Biochemist: A phenylalanine stands out on one of the target's helices, with charged residues on either side. The protein is a component of a bacterial plasmid stabilization system, and the binder is a nanobody, numbered sequentially rather than by an antibody scheme.

The target sequence is MNVEFLDIAERELDDAFKYYDGIYKGLGLRFIAELESSIERIKLHPAAWQKASSVTHKCLLNRFPYSIIYQIKGDLLLVVAIASSHQRPNYWTNRTSS

The starting nanobody is EVQLLESGGGEVQPGGSLRLSCAASGFTYRNPAESWYRQAPGKQREWVSIIRLFERDSYAESVKGRFTISRDNAKNTLYLQMSSLRAEDTAVYYCARFVRSDDGSDDNWGTIYWGQGTLVTVKP

The predicted pose of the binder on its target:
Amino acid sequence: MNVEFLDIAERELDDAFKYYDGIYKGLGLRFIAELESSIERIKLHPAAWQKASSVTHKCLLNRFPYSIIYQIKGDLLLVVAIASSHQRPNYWTNRTSS
Amino acid sequence: EVQLLESGGGEVQPGGSLRLSCAASGFTYRNPAESWYRQAPGKQREWVSIIRLFERDSYAESVKGRFTISRDNAKNTLYLQMSSLRAEDTAVYYCARFVRSDDGSDDNWGTIYWGQGTLVTVKP
């Protein structure tokens, strides 16, 4: 299963990394490691995670208040958002297309 | 034992180029993200660049367009290609990676490993 990020989701990931690494150096690396681990768990059972919309799923990170919002398109896992729990709910809904 | 060893630092004229390497040994599984940091004299360590899963990379604004991060997973080696070097790039450069704990005692869920650094000096 291939994994791709929307450009805006990749920017959200980069911003989150910089935020945590700005708190103390290396904390951003811990964030990325958990994100990657969560993506690997998603790949094992892509449809098993909670729905976030009719076409998306949500995987909450264990140690950071962030969720991976993703869509399954055949053999593609498309990451639509790296969403902070402090953002408005469903702010990313305009990013999905049929 | 886990080891990160930087090399490739040195003295260079403004506008010059250097390639830094960070060789890793003793790691038991593939690292999800690898990063470069630097510390100039009298300043705090700052992030420079990261390469992560699917070879995606990002850069601090001060180095974007001049530095390129890459890695060779078969050699377990991280690289930083530096070009158009400036006096403000003078620093000790460190590589870093996070290794997740896999032993079930996850008080810290993993460890950040740092290299000892390699000095880059850009002459005024």
């Amino acid at each position: 299963m291939n994994v791709e990020f929307l450009d805006i989701a990749e920017r959200e990931l980069d911003d989150a990394f910089k935020y945590y690494d700005g708190i103390y150096k290396g904390l951003g690396l811990r964030f990325i490691a958990e994100l990657e681990s969560s993506i690997e768990r998603i790949k094992l059972h892509p449809a098993a995670w909670q729905k976030a919309s009719s076409v998306t799923h949500k995987c909450l990170l264990n140690r950071f208040p962030y969720s991976i919002i993703y869509q399954i398109k055949g053999d593609l896992l498309l990451v639509v958002a790296i969403a902070s729990s402090h953002q408005r709910p469903n702010y990313w809904t305009n990013r999905t297309s049929s | 034992e886990v080891q990160l060893l930087e090399s490739g630092g040195g003295e260079v004229q403004p506008g010059g180029s250097l390639r830094l390497s960070c060789a890793a040994s003793g790691f038991t599984y593939r690292n999800p993200a690898e990063s470069w940091y630097r510390q100039a004299p009298g300043k705090q360590r700052e992030w420079v660049s990261i390469i992560r899963l699917f070879e995606r990379d990002s850069y601090a604004e001060s180095v974007k367009g001049r530095f390129t991060i890459s890695r060779d997973n078969a050699k377990n080696t991280l690289y930083l290609q530096m070009s158009s070097l400036r006096a403000e790039d003078t620093a000790v450069y460190y590589c870093a990676r996070f290794v997740r704990s896999d032993d079930g005692s996850d008080d810290n869920w993993g460890t950040i490993y740092w290299g000892q650094g390699t000095l880059v000096t850009v002459k005024p």

How do they meet?

Structural biologist: The structures and every effect on binding are computed, not measured, and reflect a prediction model's view of the interface. That phenylalanine, target F17, lies against binder W47 and I50. CDR2 reaches the target's acidic E10, D14 and E36, while CDR3 runs past target L29 and R30 toward R63.

Biochemist: The first round is I112Y, in CDR3. What happens?

Structural biologist: Predicted affinity is about the same, so the starting design remains the current lead. Tyrosine keeps isoleucine's contacts with target G26 and R30 and adds a hydrogen bond to the G26 backbone. However, binder S35 loses target L29, and binder G110 loses its backbone hydrogen bond to target R30, so gains and losses may cancel.

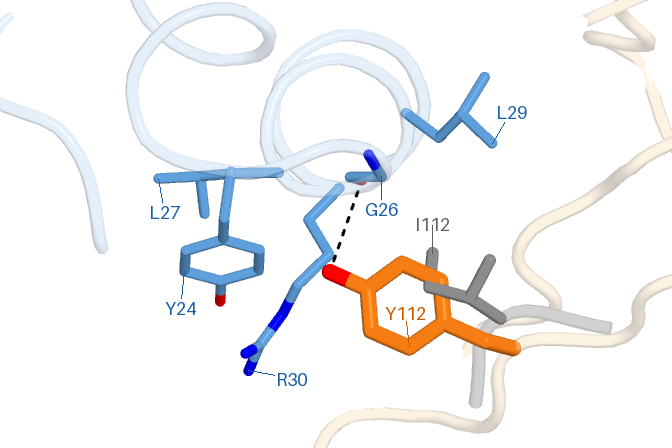
I112Y, with the old side chain gray, the new one orange, and target G26, L29 and R30 among the residues in blue. In every panel, a dashed line is a polar contact in that particular model; the discussion ignores those that don't recur across predictions.

Biochemist: What about L53H in CDR2 together with T111S in CDR3?

Structural biologist: The pair is more likely to bind, by the model, and both mutations are carried forward. Like leucine, histidine rests against target E36, but there is now a backbone hydrogen bond too, and binder F54 also reaches that glutamate. Position 111 only grazes target R30 before and after. Histidine may suit this acidic spot better than leucine, though neither mutation is tested alone.

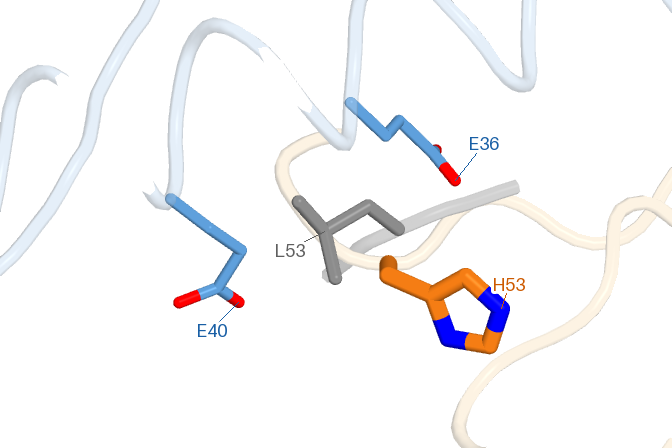
L53H beside target E36 and E40.

Biochemist: How does S58L, in CDR2, fare?

Structural biologist: Predicted affinity is higher, making this the current lead. Serine by now only brushes target D14, whereas leucine settles against it, so the longer side chain probably covers surface that serine cannot. Elsewhere, binder E55 comes against target E36, and binder D106 gains a backbone hydrogen bond to target R63.

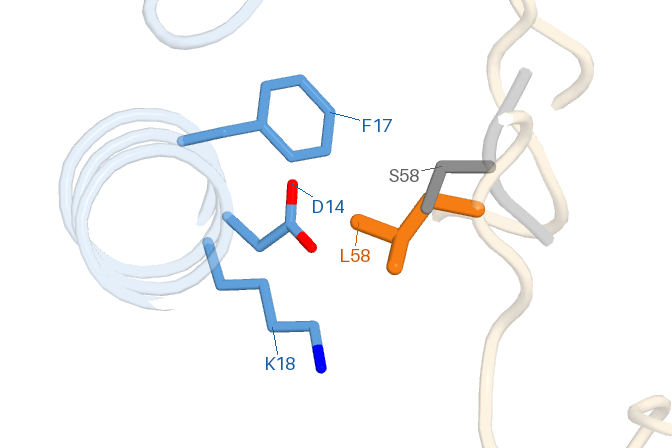
S58L with target D14, F17 and K18.

Biochemist: And A96Y, at the base of CDR3?

Structural biologist: By the model it is less likely to bind, so alanine stays. Tyrosine turns a marginal touch on target L29 into a full contact, but binder I50 loses that same leucine and binder W114 loses target K25. The ring seems to make its contact at its neighbors' expense.

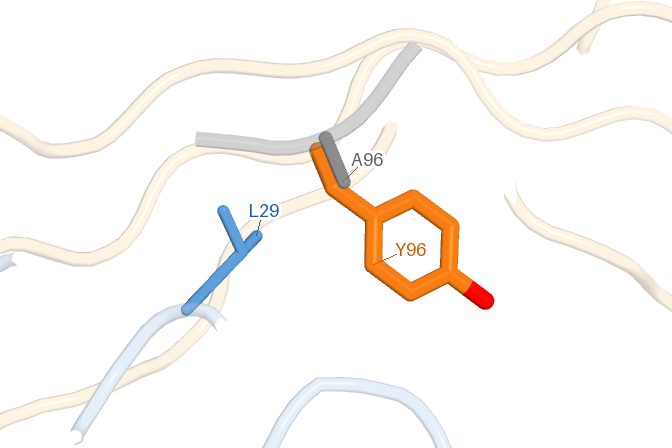
A96Y next to target L29.

Biochemist: What does N108F do, further along CDR3?

Structural biologist: It leaves predicted affinity essentially unchanged and is not kept. Asparagine hardly reaches target R63, while phenylalanine lies across target A33, E34 and S37 and has a backbone hydrogen bond to R63. Binder D106 and W109 both lose their hold on that arginine, so the loop appears to trade one set of contacts for another.

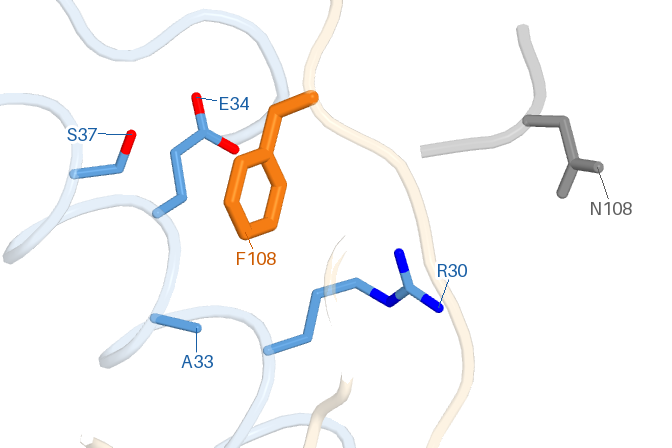
N108F near target R30, A33, E34 and S37, with the old binder laid onto the new pose.

Biochemist: This round pairs L58E in CDR2 with D107Q in CDR3. What is the result?

Structural biologist: Predicted affinity is far lower, and both are dropped. In the current lead, L58 rests on target D14 and D107 just skims target R63. The variant cannot be placed reliably, so its contacts are unknown. A glutamate beside target D14 would plausibly be repelled, but D107Q may share the blame.

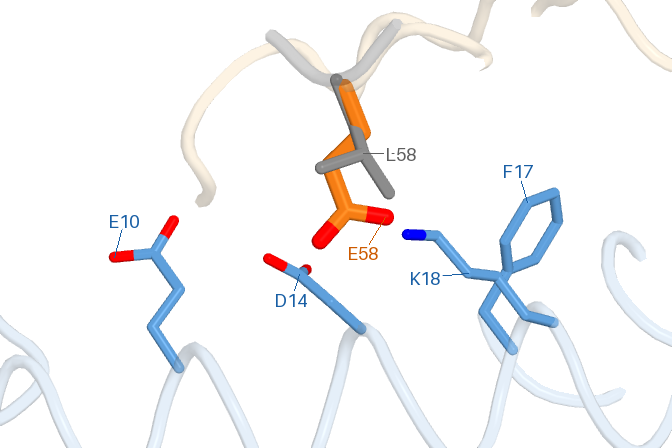
L58E near target E10, D14, F17 and K18, with the variant laid onto the earlier design's pose.

Biochemist: Back at position 108, how does N108R compare?

Structural biologist: The model finds it about as likely to bind, so asparagine remains. The new arginine lies against target R63, which asparagine only grazes, while binder D106 loses its backbone hydrogen bond there. Neither an aromatic ring nor a positive charge seems to bring a net benefit here.

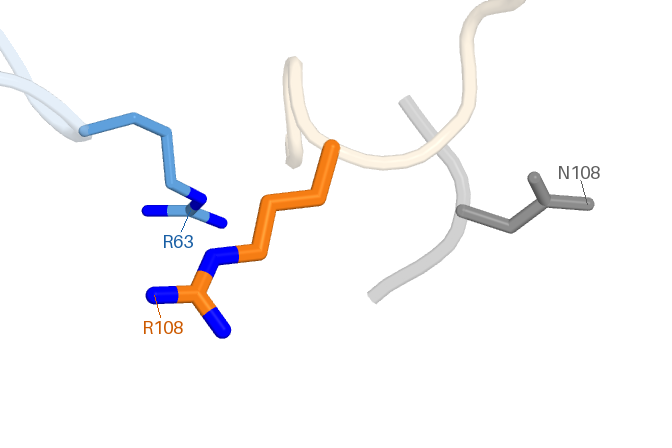
N108R and target R63, with the old binder laid onto the new pose.

Biochemist: What happens with I50W and H53R, both in CDR2?

Structural biologist: That variant is far less likely to bind, by the model, and neither mutation is kept. Isoleucine spans target F17 and L29, whereas tryptophan keeps F17, reaches L13 and I32, and gives up L29. Arginine retains the backbone hydrogen bond to target E36 and adds a salt bridge with E40. Those contacts do not explain so large a drop. Binder R52 does lose target I32, hinting that the bulky ring crowds its neighbors, but either mutation could be responsible.

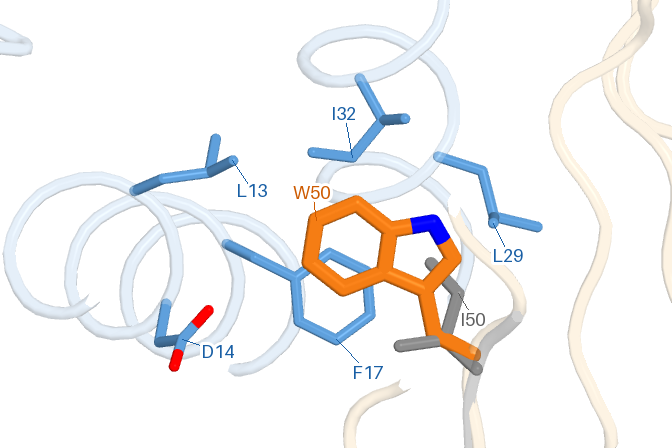
I50W with target L13, D14, F17, L29 and I32.

Biochemist: What about W109S, in CDR3?

Structural biologist: Predicted affinity hardly moves, and the current lead stands. Tryptophan leans on target R30 and R63, whereas serine scarcely reaches either, and binder D106 again loses its bond to target R63. Aromatic rings often stack well against arginine, but this one apparently contributes little.

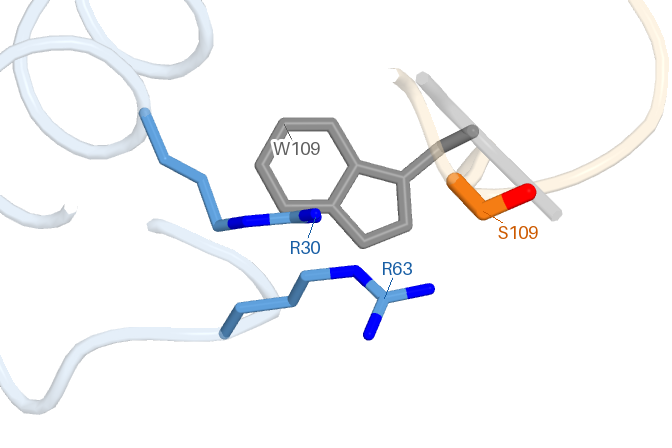
W109S beside target R30 and R63.

Biochemist: And W109Y, at the same position?

Structural biologist: By the model it is no more or less likely to bind, so tryptophan stays. Tyrosine makes no consistent contact in place of those with target R30 and R63, and the bond from binder D106 disappears once more. With three different side chains faring alike, this position probably carries little of the interface.

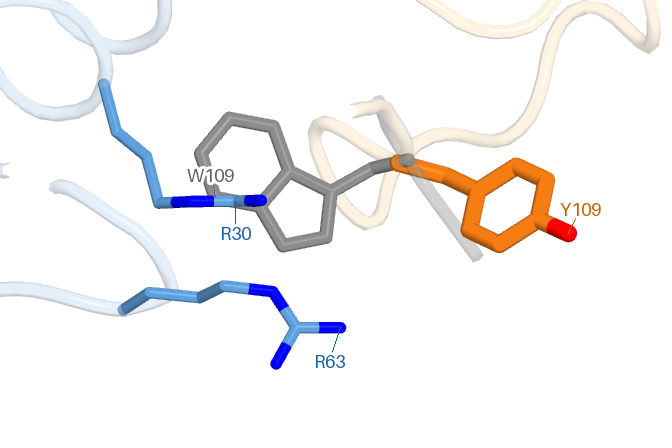
W109Y with target R30 and R63.

Biochemist: How does E55V, in CDR2, turn out?

Structural biologist: Predicted affinity is higher, and valine joins the current lead. Glutamate lies against target F5 and L13 but also holds its negative charge close to target E36. Valine keeps those two hydrophobic contacts, adds one with target E10 and no longer touches E36. Removing the repulsion and giving a greasy patch a nonpolar partner likely outweighs the backbone hydrogen bond that binder R56 loses to target E10.

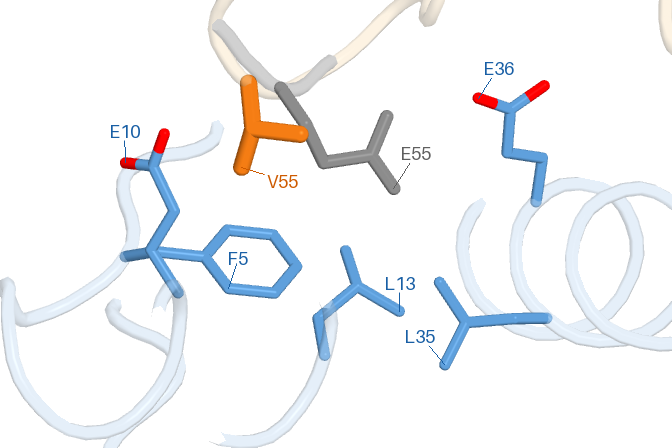
E55V among target F5, E10, L13, L35 and E36.

Biochemist: Returning to position 112, what does I112T do?

Structural biologist: There is no real change in predicted affinity, and isoleucine is retained. In the current lead it rests on target G26 and L29, while the smaller threonine only skims them and R30. Across the interface, binder R56 gains a salt bridge with target D14 as binder R52 loses one with target E10. Taken with the tyrosine result, this suggests a tolerant position.

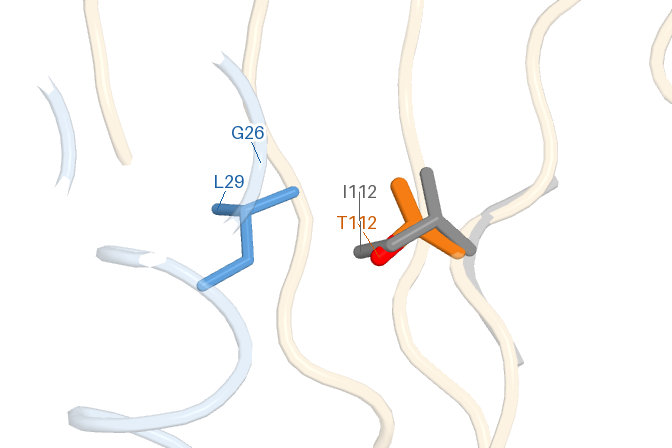
I112T next to target G26 and L29.

Biochemist: And G110A, in the same loop?

Structural biologist: It is about equally likely to bind, by the model, and is not carried forward. Glycine makes a backbone hydrogen bond to target R30, whereas alanine has no lasting contact, and binder I112 slips off target L29. Binder N108 picks up a backbone hydrogen bond to target R30, which may compensate.

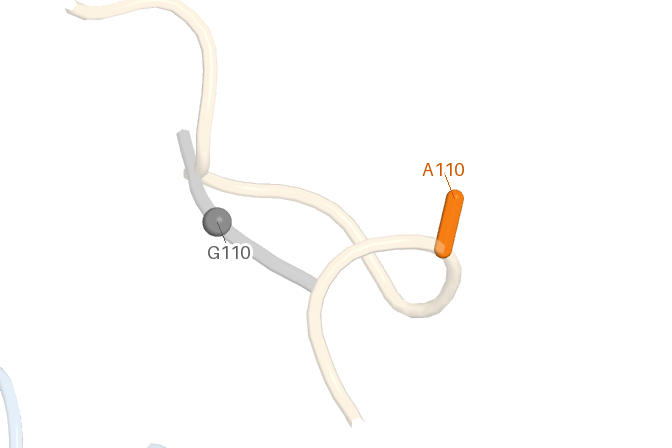
G110A, with the old binder laid onto the new pose and no target residue close enough to draw.

Biochemist: What comes of V55R, in CDR2?

Structural biologist: Predicted affinity is much lower, so valine stays. Arginine still touches target F5 and E10 and forms salt bridges with E4 and E10, but it loses valine's contact with L13. Valine outranks both a negative and a positive side chain here, which suggests that a compact hydrophobic fit matters more than pairing with the nearby acids.

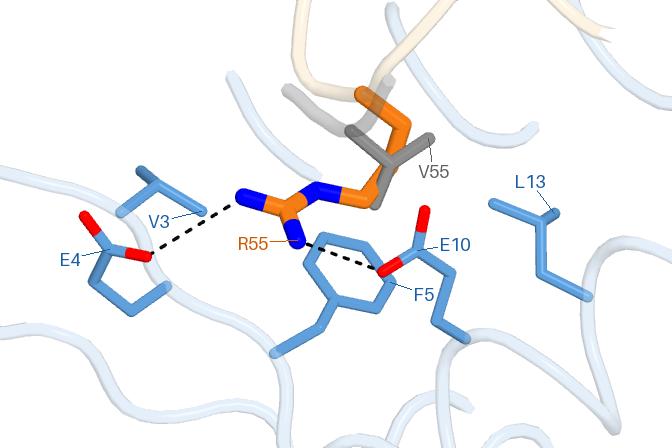
V55R with target V3, E4, F5, E10 and L13.

Biochemist: This round combines R56K in CDR2 with R100G in CDR3. How does it compare?

Structural biologist: The model rates it about as likely to bind, and the current lead is unchanged. Binder R56 has a salt bridge with target E10, which lysine only brushes. Binder R100 sits near the like charge of target R41, and glycine makes no consistent contact. A lost attraction and a relieved repulsion could offset each other, or both could be minor.

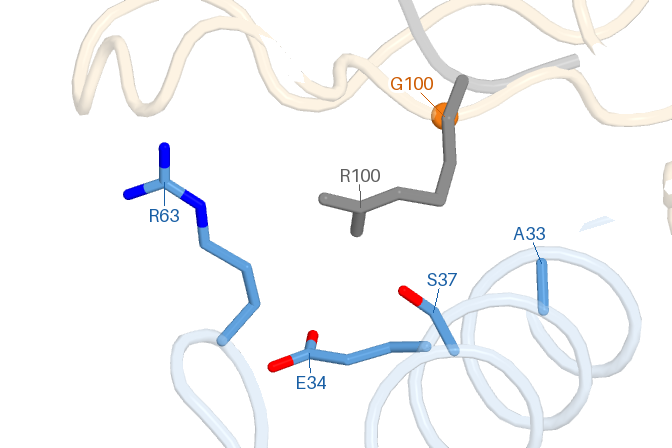
R100G near target A33, E34, S37 and R63.

Biochemist: What about R97W with G110W, both in CDR3?

Structural biologist: Together they lower predicted affinity, and both are set aside. Binder R97 grazes target L29, and its replacement finds no stable contact. At position 110, tryptophan exchanges the backbone hydrogen bond to target R30 for a contact with target A33. Binder I50, I112 and W114 lose target I32, L29 and K25 respectively, so the added bulk may unsettle the surrounding packing, though neither ring can be singled out.

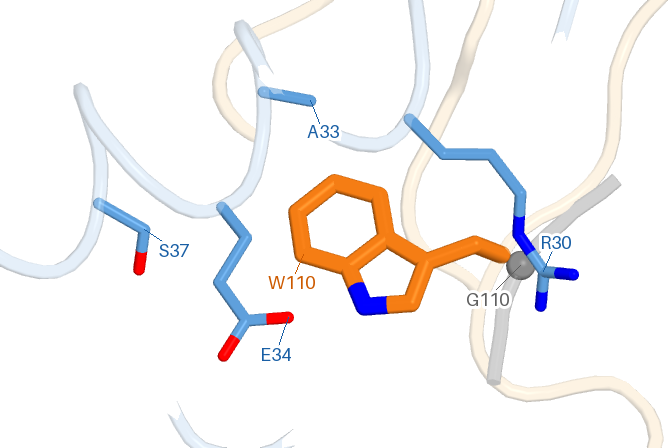
G110W with target R30, A33, E34 and S37.

Biochemist: And R100Y, also in CDR3?

Structural biologist: Predicted affinity stays level, so arginine remains. Tyrosine removes the positive charge near target R41, lies against target A33 and hydrogen bonds to the backbone of target E34. That looks favorable, and the contacts do not explain the lack of gain. The repulsion may simply be weak.

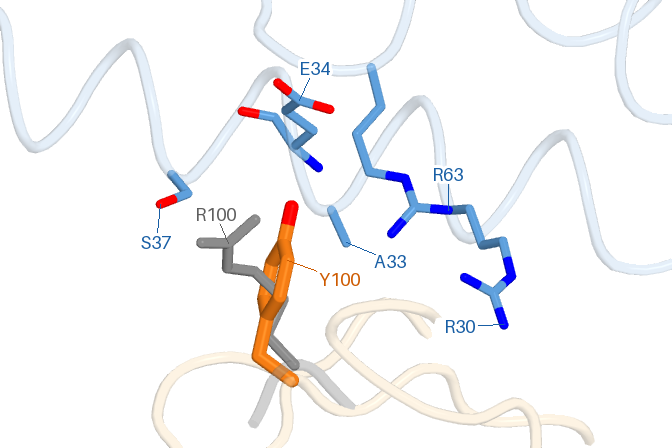
R100Y among target R30, A33, E34, S37 and R63.

Biochemist: Which design ranks highest overall?

Structural biologist: The one carrying L53H, E55V, S58L and T111S. By the model it is far more likely to bind than the starting nanobody, and its interface is predicted with confidence.

Its sequence is EVQLLESGGGEVQPGGSLRLSCAASGFTYRNPAESWYRQAPGKQREWVSIIRHFVRDLYAESVKGRFTISRDNAKNTLYLQMSSLRAEDTAVYYCARFVRSDDGSDDNWGSIYWGQGTLVTVKP

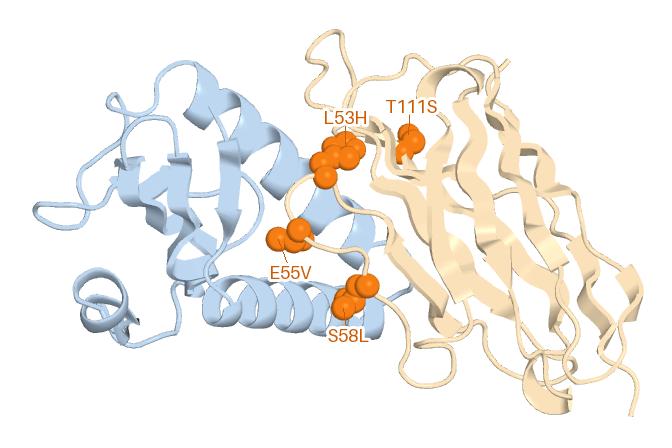
The whole final complex, with the target pale blue, the binder pale orange and the side chains that differ from the start as orange spheres.

Biochemist: So what does this target want from a binder?

Structural biologist: The predictions favor a hydrophobic center, with binder W47, I50 and F98 covering target F17, L29 and I32, and binder Y37 hydrogen bonding to target D21. The clearest preferences lie in CDR2: a small nonpolar side chain at position 55 against target F5 and L13, and leucine at 58 over target D14 and F17. Histidine at 53 beside target E36 is also favored, though only seen together with T111S. Around these, binder F54 adds aromatic packing, while R52 and R56 pair with target E10, and R52 with D14 too.

The predictions argue against either charge at binder position 55, even one that makes salt bridges, and against a large ring at 96. Paired mutations cast less certain doubt on an acid at 58, arginine at 53 and tryptophan at 50, 97 or 110. In CDR3, positions 100, 108, 109 and 112 accept quite different side chains, and the extra contacts made there do not raise predicted affinity.